The starting design is a 112-residue nanobody set against the loops, strands and a helix of a DUF6429 domain-containing protein from unclassified Parabacteroides.

Target sequence: MKTIDEVKRDLTLILLYLNSWEEQAHVPYRRSWKGYDFDDIDKLIEQEFISGKHTSKSISFYEEGIAKAKELAKEYGIEV

Starting binder: EVQLVESGGGLVQAGGSLRLSCVASGIKSRLLFMAWYRQPPGNERDWVATIGTRSPYYADSVKGRFTVSRDNAKNTLYLQMNSLEPEDTATYYCWDLRYEIWGQGTLVTVSS

In silico complex, binder last:
């Protein structure tokens, strides 16, 4: 069903979310450090789940990316 | 470079309405999270409202009276302020959460 590459990208988005922090306490604006495969990060940026410059050490979540990460976490049996 | 320019402030009677605008320039991707803050004279900046790609968020003091919205085609953020009170008197600032930049501010004065 899913390819290994698709699974790796799913897990990357999940890990970005699990390691994310709220930038401002009253707003669900989350950021997370990079440190994952560049091709997976670039694809997630292309899909507009996250935003980030190539020179930045961190990414910012779009709301759609947070929603997708939670959906995928549930699909993989991870409580979030 | 990314720049934010606010407009629409002015003097208004209590109970009145104003609509503020914030035009963003130099942005190549879609807007992420953008916010309105306000700074009453002699006080700290207080959060007013934030809008993401889907949902708005409001401070309790403005819920039901203020509406934040955006027009992505114009890269413009709006704040519709209704039922204004003298306590709403402040300089209102636009803030881009991703780029961490402020606009110059626009003054709103609500007279009793």
């Amino acid at each position: 069903m899913k390819t290994i590459d698709e699974v790796k990208r799913d897990l990357t988005l999940i890990l970005l979310y699990l390691n994310s922090w709220e930038e401002q306490a009253h707003v669900p604006y989350r950021r997370s450090w990079k440190g994952y495969d560049f091709d997976d990060i670039d694809k997630l940026i292309e899909q507009e789940f996250i935003s980030g410059k190539h020179t930045s050490k961190s990414i910012s979540f779009y709301e759609e990316g947070i929603a997708k990460a939670k959906e995928l976490a549930k699909e993989y049996g991870i409580e979030v | 470079e990314v720049q934010l320019v606010e407009s629409g402030g002015g003097l208004v009677q209590a109970g009145g309405s104003l609509r503020l605008s914030c035009v963003a320039s130099g942005i190549k991707s879609r807007l992420l999270f953008m916010a309105w803050y306000r700074q009453p004279p002699g006080n700290e900046r207080d959060w007013v409202a934030t809008i993401g790609t889907r949902s708005p968020y409001y401070a309790d003091s403005v819920k039901g009276r203020f509406t934040v919205s955006r027009d992505n085609a114009k890269n413009t953020l709006y704040l519709q302020m209704n039922s204004l009170e003298p306590e709403d008197t402040a300089t209102y600032y636009c803030w881009d959460l991703r780029y961490e930049i402020w606009g110059q501010g626009t003054l709103v004065t609500v007279s009793s």

Numbering is sequential along each chain and follows no antibody scheme. The binder's CDR1 loop lays Leu32 and Phe33 on a patch that includes the target's Pro28, Tyr29 and Tyr62. CDR2 hydrogen-bonds to the target's Glu63 and Glu64, CDR3 forms a salt bridge with its Arg31, and the framework meets its Gln24, His26 and Val27.

All structures here are computed, so every effect on binding is a prediction rather than a measurement. Each trial makes substitutions in the incumbent, the best binder so far, and they carry forward only if the variant replaces it.

## Trial 1: Leu31Glu

Leu31 in CDR1 grazes the target's Tyr62. Would Leu31Glu strengthen the binder's grip?

No, the predicted grip weakens, and the variant cannot be placed reliably. An added negative charge may be unwelcome near the target's Glu63 and Glu64.

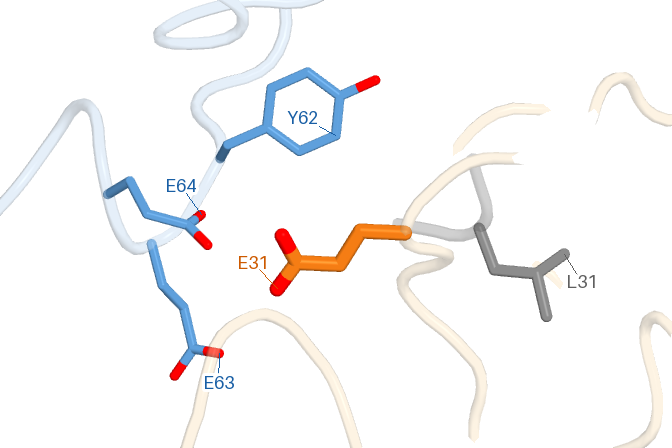
Leu31Glu overlaid on the earlier pose, with the old side chain gray, the new one orange, and target Tyr62, Glu63 and Glu64 blue. Only one of the repeated predictions is pictured each time, with dashes for its possible hydrogen bonds; the discussion ignores those that don't recur across predictions.

## Trial 2: Leu32Gly/Gly52Arg/Arg54Lys

The binder's Leu32 rests on target Tyr29 and Tyr62, its Gly52 brushes Glu63, and its Arg54 skims Glu63 and Glu64. Can Leu32Gly/Gly52Arg/Arg54Lys be regarded as beneficial?

No, it is predicted to be detrimental. No dependable pose emerges; lost leucine packing or crowding by the new arginine could each be responsible.

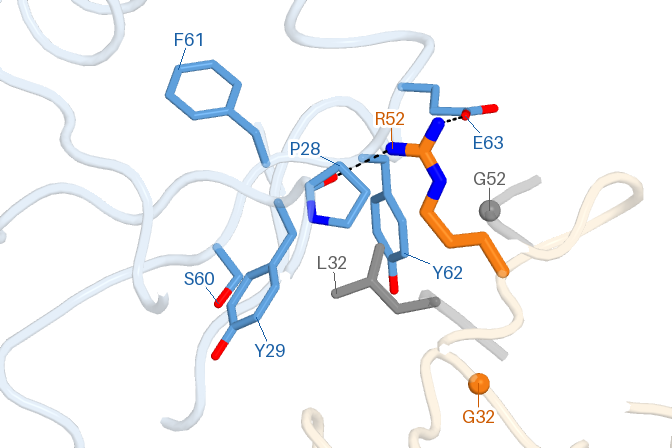
Gly52Arg and Leu32Gly, with target residues including Tyr29, Tyr62 and Glu63.

## Trial 3: Leu31Tyr/Leu97Val

The binder's Leu31 just reaches target Tyr62, while its Leu97 lies against target Gln24 and Tyr29. How does Leu31Tyr/Leu97Val alter recognition?

Predicted recognition worsens, and the new contacts are uncertain. Valine may be too short to replace leucine, though the bulky tyrosine could also be the cause.

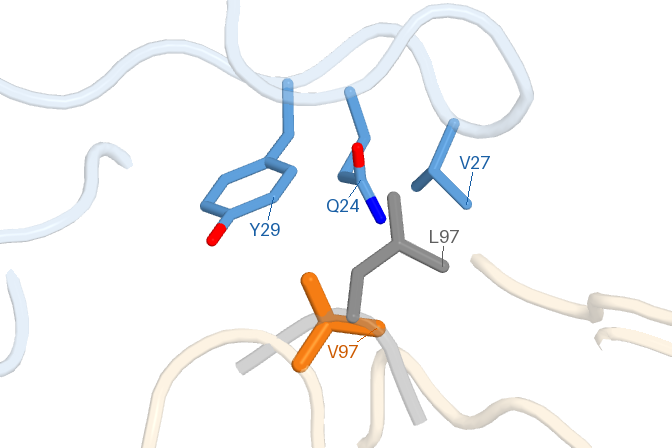
Leu97Val with target Gln24, Val27 and Tyr29.

## Trial 4: Arg30Phe/Tyr57Asp

The binder's Arg30 forms salt bridges with target Glu48 and Glu64, hydrogen-bonds to the Glu48 backbone and leans on Tyr62. Its Tyr57 covers target Pro28 and hydrogen-bonds to Glu63. After Arg30Phe/Tyr57Asp, does the binder bind more or less avidly?

Far more avidly, the prediction suggests, and this becomes the incumbent. Phe30 has no lasting contact and Asp57 only grazes target Pro28, but the pose shifts. The binder's Leu32, Phe33 and Tyr37 gain packing against target Glu48, Tyr62 and Gln24 respectively. Its Phe33 leaves target Val27 and Pro28, and its Thr50 also leaves Val27. The gain may come from this reseating, and neither substitution can be credited alone.

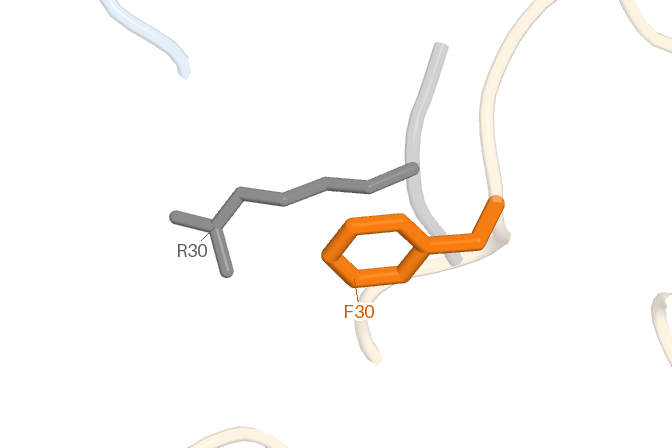
Arg30Phe, with the old binder overlaid on the new pose and no target residue near enough to draw.

## Trial 5: Leu32Phe/Thr53Tyr/Arg98Asn

The binder's Leu32 sits against target Glu48 and Tyr62. Its Thr53 hydrogen-bonds to target Glu64 and, through its backbone, Glu63, while its Arg98 brushes target Ser51 and Tyr62. Would Leu32Phe/Thr53Tyr/Arg98Asn strengthen the grip?

No, the computed grip is far weaker, with no trustworthy pose. The rings may crowd close contacts, or the lost positive charge may matter.

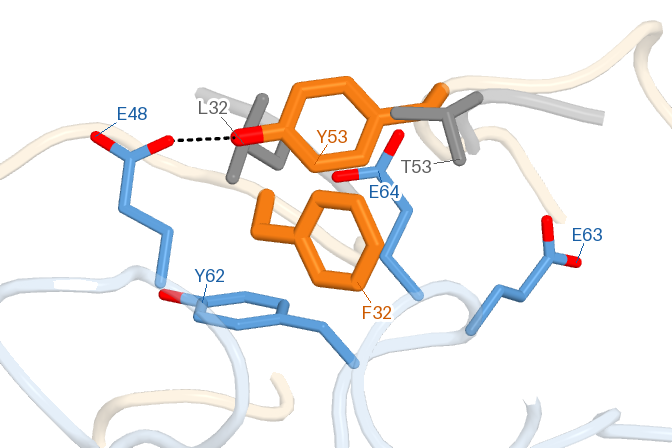
Thr53Tyr and Leu32Phe with target Glu48, Tyr62, Glu63 and Glu64.

## Trial 6: Ser55Gly

Ser55 in CDR2 has no consistent partner on the target. Can Ser55Gly be considered beneficial for engagement?

Yes, it is predicted to help, and it joins the incumbent. Gly55 lightly touches target Glu63. Glycine allows backbone angles that other residues resist, which may let the loop settle against the target's helix.

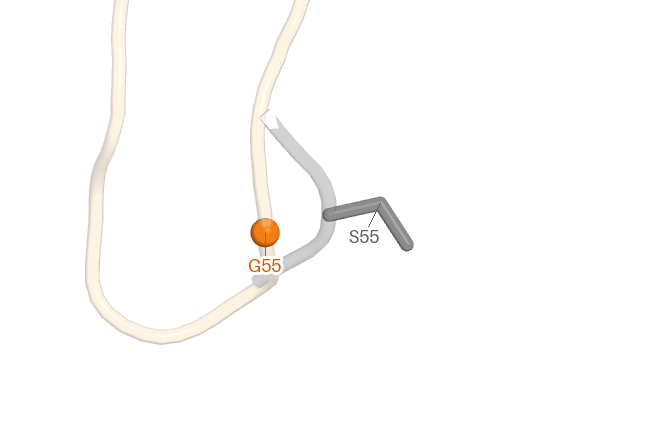
Ser55Gly, with no target residue close enough to draw.

## Trial 7: Glu100Trp

Glu100 in CDR3 makes the salt bridge to target Arg31. How does Glu100Trp change the way the binder recognises its target?

Modelled recognition worsens sharply, and the binder finds no convincing placement. Tryptophan is large and neutral, so loss of the charge pair is a likely cause.

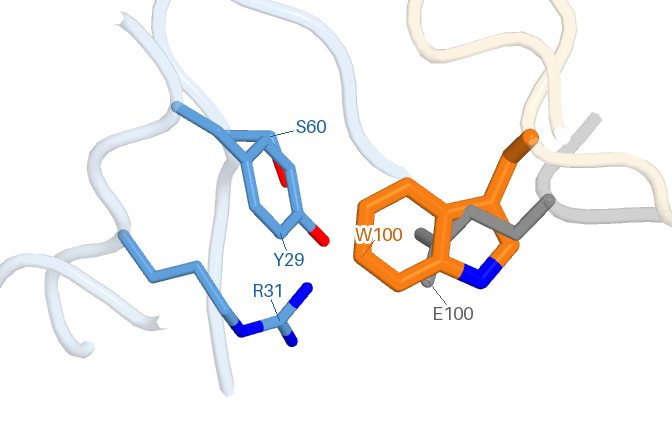
Glu100Trp with target Tyr29, Arg31 and Ser60.

## Trial 8: Arg54Lys/Trp95Ile

The binder's Arg54 now lies along target Glu63, bonds to it through the backbone and forms a salt bridge with Glu64. Trp95 in CDR3 rests on target Tyr29. After Arg54Lys/Trp95Ile, is binding more or less avid?

Far less avid, by prediction, with no reliable pose to inspect. Lysine keeps the charge but lacks arginine's broad hydrogen-bonding tip, and isoleucine lacks tryptophan's flat face. Either loss could matter.

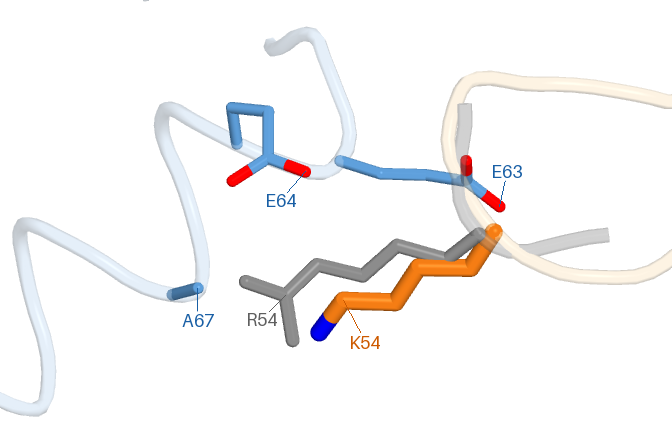
Arg54Lys overlaid on the earlier pose, with target Glu63, Glu64 and Ala67.

## Trial 9: Asp57Tyr

Asp57 in CDR2 now contacts target Pro28 and lies close to the similarly charged Glu63. Would Asp57Tyr strengthen the binder's hold?

Yes, predicted binding strengthens, giving a new incumbent. The restored tyrosine presses on target Pro28 and Glu63 and hydrogen-bonds to the latter, probably replacing repulsion with attraction. This suggests that trial 4 succeeded despite its aspartate.

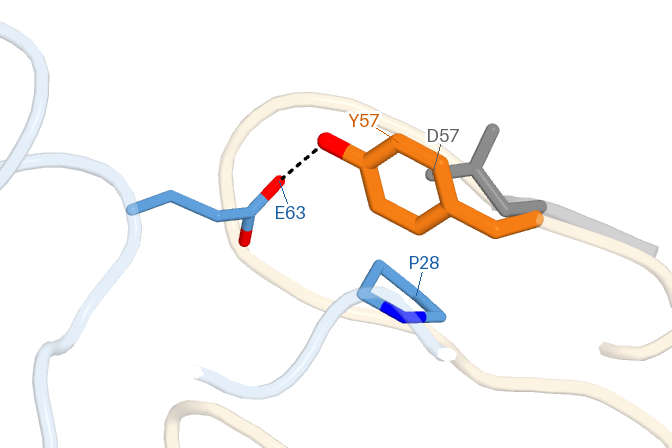
Asp57Tyr with target Pro28 and Glu63.

## Trial 10: Pro56Ile

Pro56 in CDR2 makes no sustained contact with the target. Can Pro56Ile be counted as beneficial?

No, it is computed to be inconsequential, and the incumbent stays. Isoleucine finds no partner either. Elsewhere, binder Arg98 gains a salt bridge to target Glu48 while binder Tyr99 loses its backbone hydrogen bond to target Lys53, changes that may cancel.

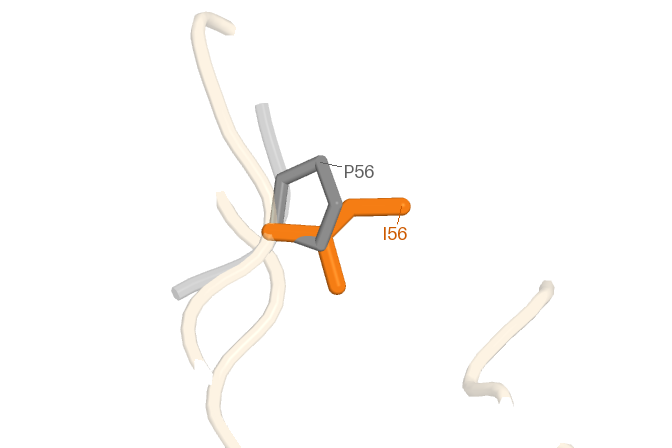
Pro56Ile, with no target residue within drawing range.

## Trial 11: Phe30Arg/Arg98Lys

The binder's Phe30 has no regular contact, while the backbone of its Arg98 hydrogen-bonds to target Ser51. How does Phe30Arg/Arg98Lys alter recognition?

Predicted recognition is about the same, so the pair is not kept. Arg30 does not recover its original salt bridges, and Lys98 only skims target Ser51 and Tyr62. Lysine appears to be an adequate stand-in here.

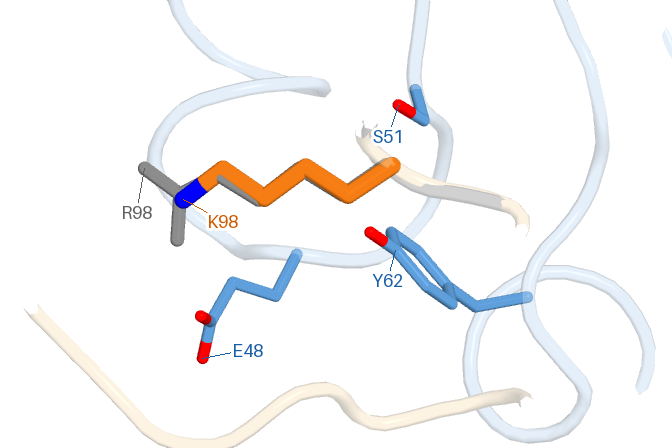
Arg98Lys with target Glu48, Ser51 and Tyr62.

## Trial 12: Gly52Pro

Gly52 in CDR2 makes glancing contact with target Glu63. After Gly52Pro, does the binder hold on more or less avidly?

Much less avidly, according to the prediction. Proline settles against target Glu63, and the framework gains contacts with target Gln24 and Val27. However, binder Phe33 and Tyr57 lose their packing against Glu63, and binder Thr53 loses its hydrogen bond to target Glu64. Those helix contacts seem to be worth more than the gains.

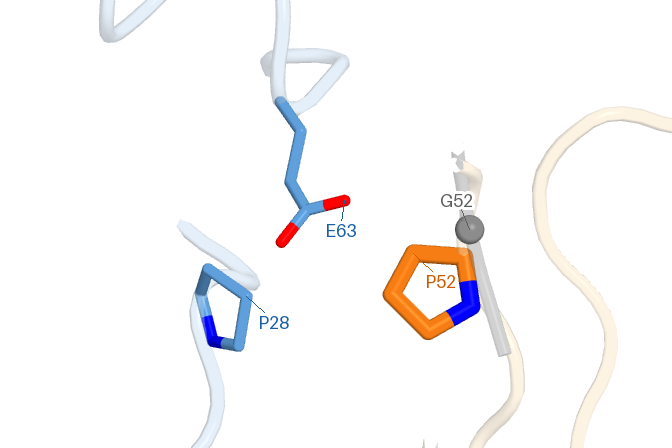
Gly52Pro with target Pro28 and Glu63.

## Trial 13: Tyr57Phe/Tyr99Thr

The binder's Tyr57 rests against target Pro28 and Glu63, hydrogen-bonding to the latter, and its Tyr99 backbone bonds to target Lys53. Would Tyr57Phe/Tyr99Thr tighten the grip?

No, the expected grip is much weaker and the pose is unresolved. Phenylalanine lacks the hydroxyl that can bond to glutamate, but threonine might also disturb CDR3.

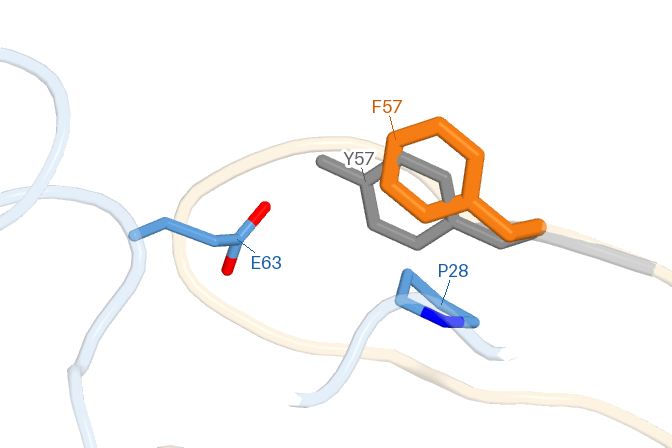
Tyr57Phe overlaid on the earlier pose, with target Pro28 and Glu63.

## Trial 14: Phe33Gln/Met34Gln

The binder's Phe33 lies against target Tyr62 and Glu63, while its Met34 has no stable target contact. Can Phe33Gln/Met34Gln be regarded as beneficial?

No, the modelled effect is detrimental. Gln33 keeps contact with target Tyr62 and hydrogen-bonds to the Pro28 backbone, but gives up Glu63. The new bond may not repay the missing ring, and Gln34, still without a target partner, could affect the fold.

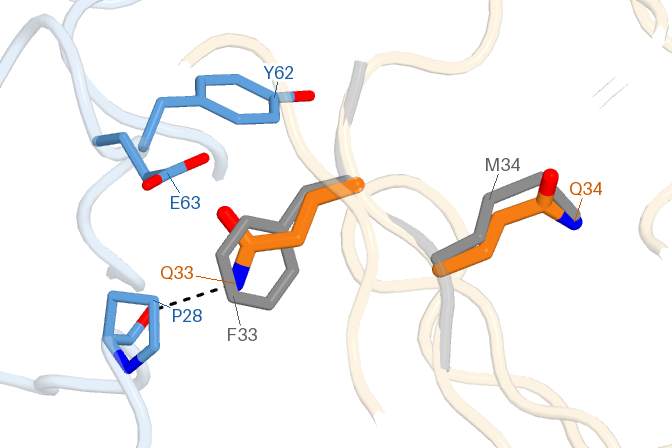
Phe33Gln and Met34Gln with target Pro28, Tyr62 and Glu63.

## Trial 15: Phe33Gly

The incumbent's Phe33 still spans target Tyr62 and Glu63. How does Phe33Gly affect recognition?

Computed recognition worsens greatly. Gly33 merely brushes target Tyr29, and although binder Thr50 now meets target Pro28, removing the ring probably leaves a gap in the interface.

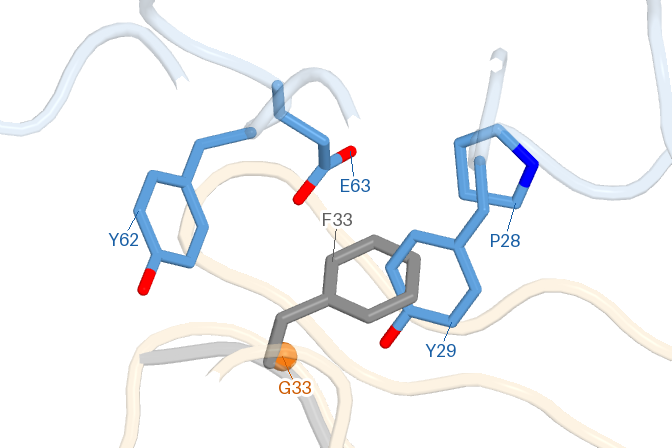
Phe33Gly with target Pro28, Tyr29, Tyr62 and Glu63.

## Trial 16: Arg98Val

The binder's Arg98 hydrogen-bonds through its backbone to target Ser51. After Arg98Val, is the target bound more or less avidly?

Far less avidly, the prediction indicates, and no clear pose forms. Since lysine is tolerated, the position may need a long, positive side chain near target Glu48, or branched valine may distort the backbone.

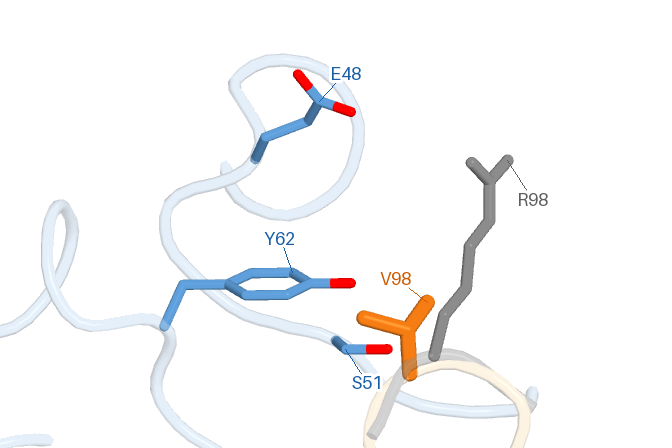
Arg98Val overlaid on the earlier pose, with target Glu48, Ser51 and Tyr62.

## Trial 17: Phe33Val

The binder's Phe33 presents an aromatic ring to target Tyr62 and Glu63. Would Phe33Val strengthen the grip?

No, predicted binding weakens greatly. Val33 reaches target Tyr62 but not Glu63, and binder Thr53 loses its hydrogen bond to target Glu64. Hydrophobicity alone seems insufficient: like glutamine and glycine, valine fails to cover what the ring covers.

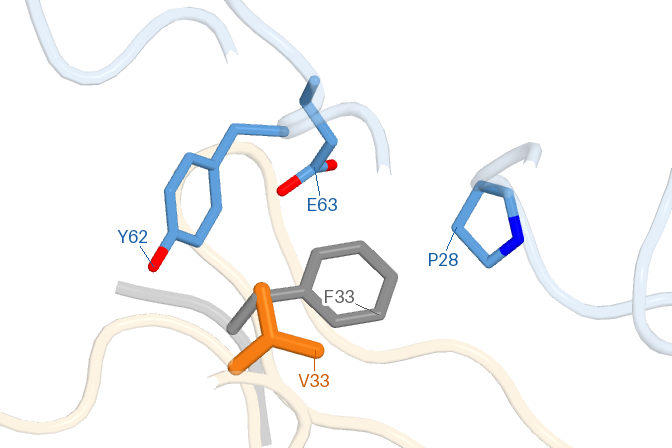
Phe33Val with target Pro28, Tyr62 and Glu63.

## Trial 18: Phe30Arg/Pro56Ile/Arg98Lys

The binder's Phe30 and Pro56 lack lasting contacts, and its Arg98 backbone bonds to target Ser51. Can Phe30Arg/Pro56Ile/Arg98Lys be considered beneficial?

Yes, it is predicted to be beneficial and becomes the incumbent, although its parts look neutral in trials 10 and 11. Arg30 and Ile56 remain unpartnered, and Lys98 grazes target Ser51 and Tyr62. Elsewhere, binder Phe33 regains target Pro28, while target Gln24 gains a hydrogen bond from binder Tyr37 and packing from binder Trp47. The benefit is probably indirect, as the substituted residues' own contacts do not explain it.

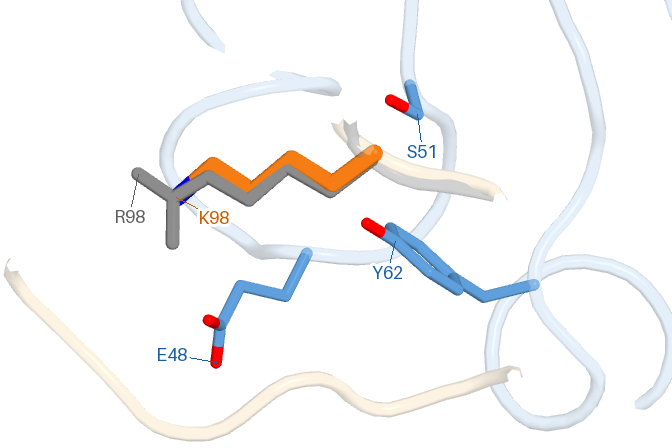
Arg98Lys alongside target Glu48, Ser51 and Tyr62.

## What the target wants

The design from trial 18 is the best overall, with a confidently modelled interface and far better predicted binding than the start. Positions 30 and 57 have reverted, so its net substitutions are Ser55Gly/Pro56Ile/Arg98Lys.

Final binder: EVQLVESGGGLVQAGGSLRLSCVASGIKSRLLFMAWYRQPPGNERDWVATIGTRGIYYADSVKGRFTVSRDNAKNTLYLQMNSLEPEDTATYYCWDLKYEIWGQGTLVTVSS

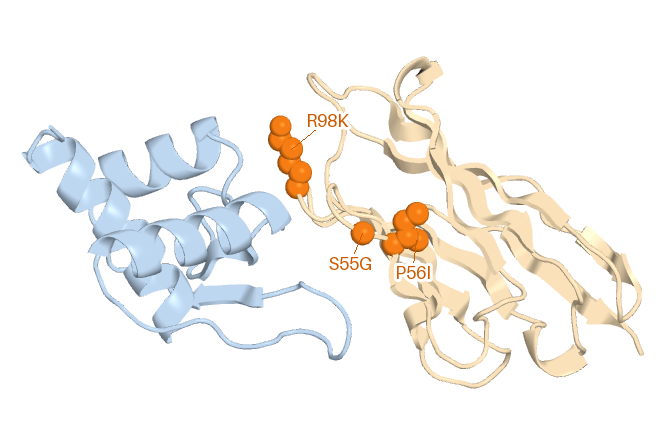
The final complex, with the target pale blue, the binder pale orange and side chains that differ from the start as orange spheres.

The predictions favor a binder that holds the target's Glu63 and Glu64 closely with CDR2. In that loop, Thr53, Arg54 and Gly55 supply backbone hydrogen bonds, Arg54 adds a salt bridge, and Tyr57 offers both a ring and a hydroxyl. Glycine is preferred over proline at 52 and over serine at 55.

Beside this polar site, the target's Pro28, Tyr29 and Tyr62 call for hydrophobic cover. The clearest preference is for the binder's aromatic Phe33, supported by its Leu32, Trp95 and Leu97, although those are changed only in combinations. At the edges, the predictions favor an acid at binder position 100 facing target Arg31 and a long, basic residue at 98, while framework Tyr37 and Trp47 meet target Gln24.

They argue against acids at binder positions 31 and 57, smaller side chains at 33, and new contacts gained at the expense of the hold on the target's helix. Positions with little direct contact still deserve attention, since changing them may improve how the rest of the binder sits.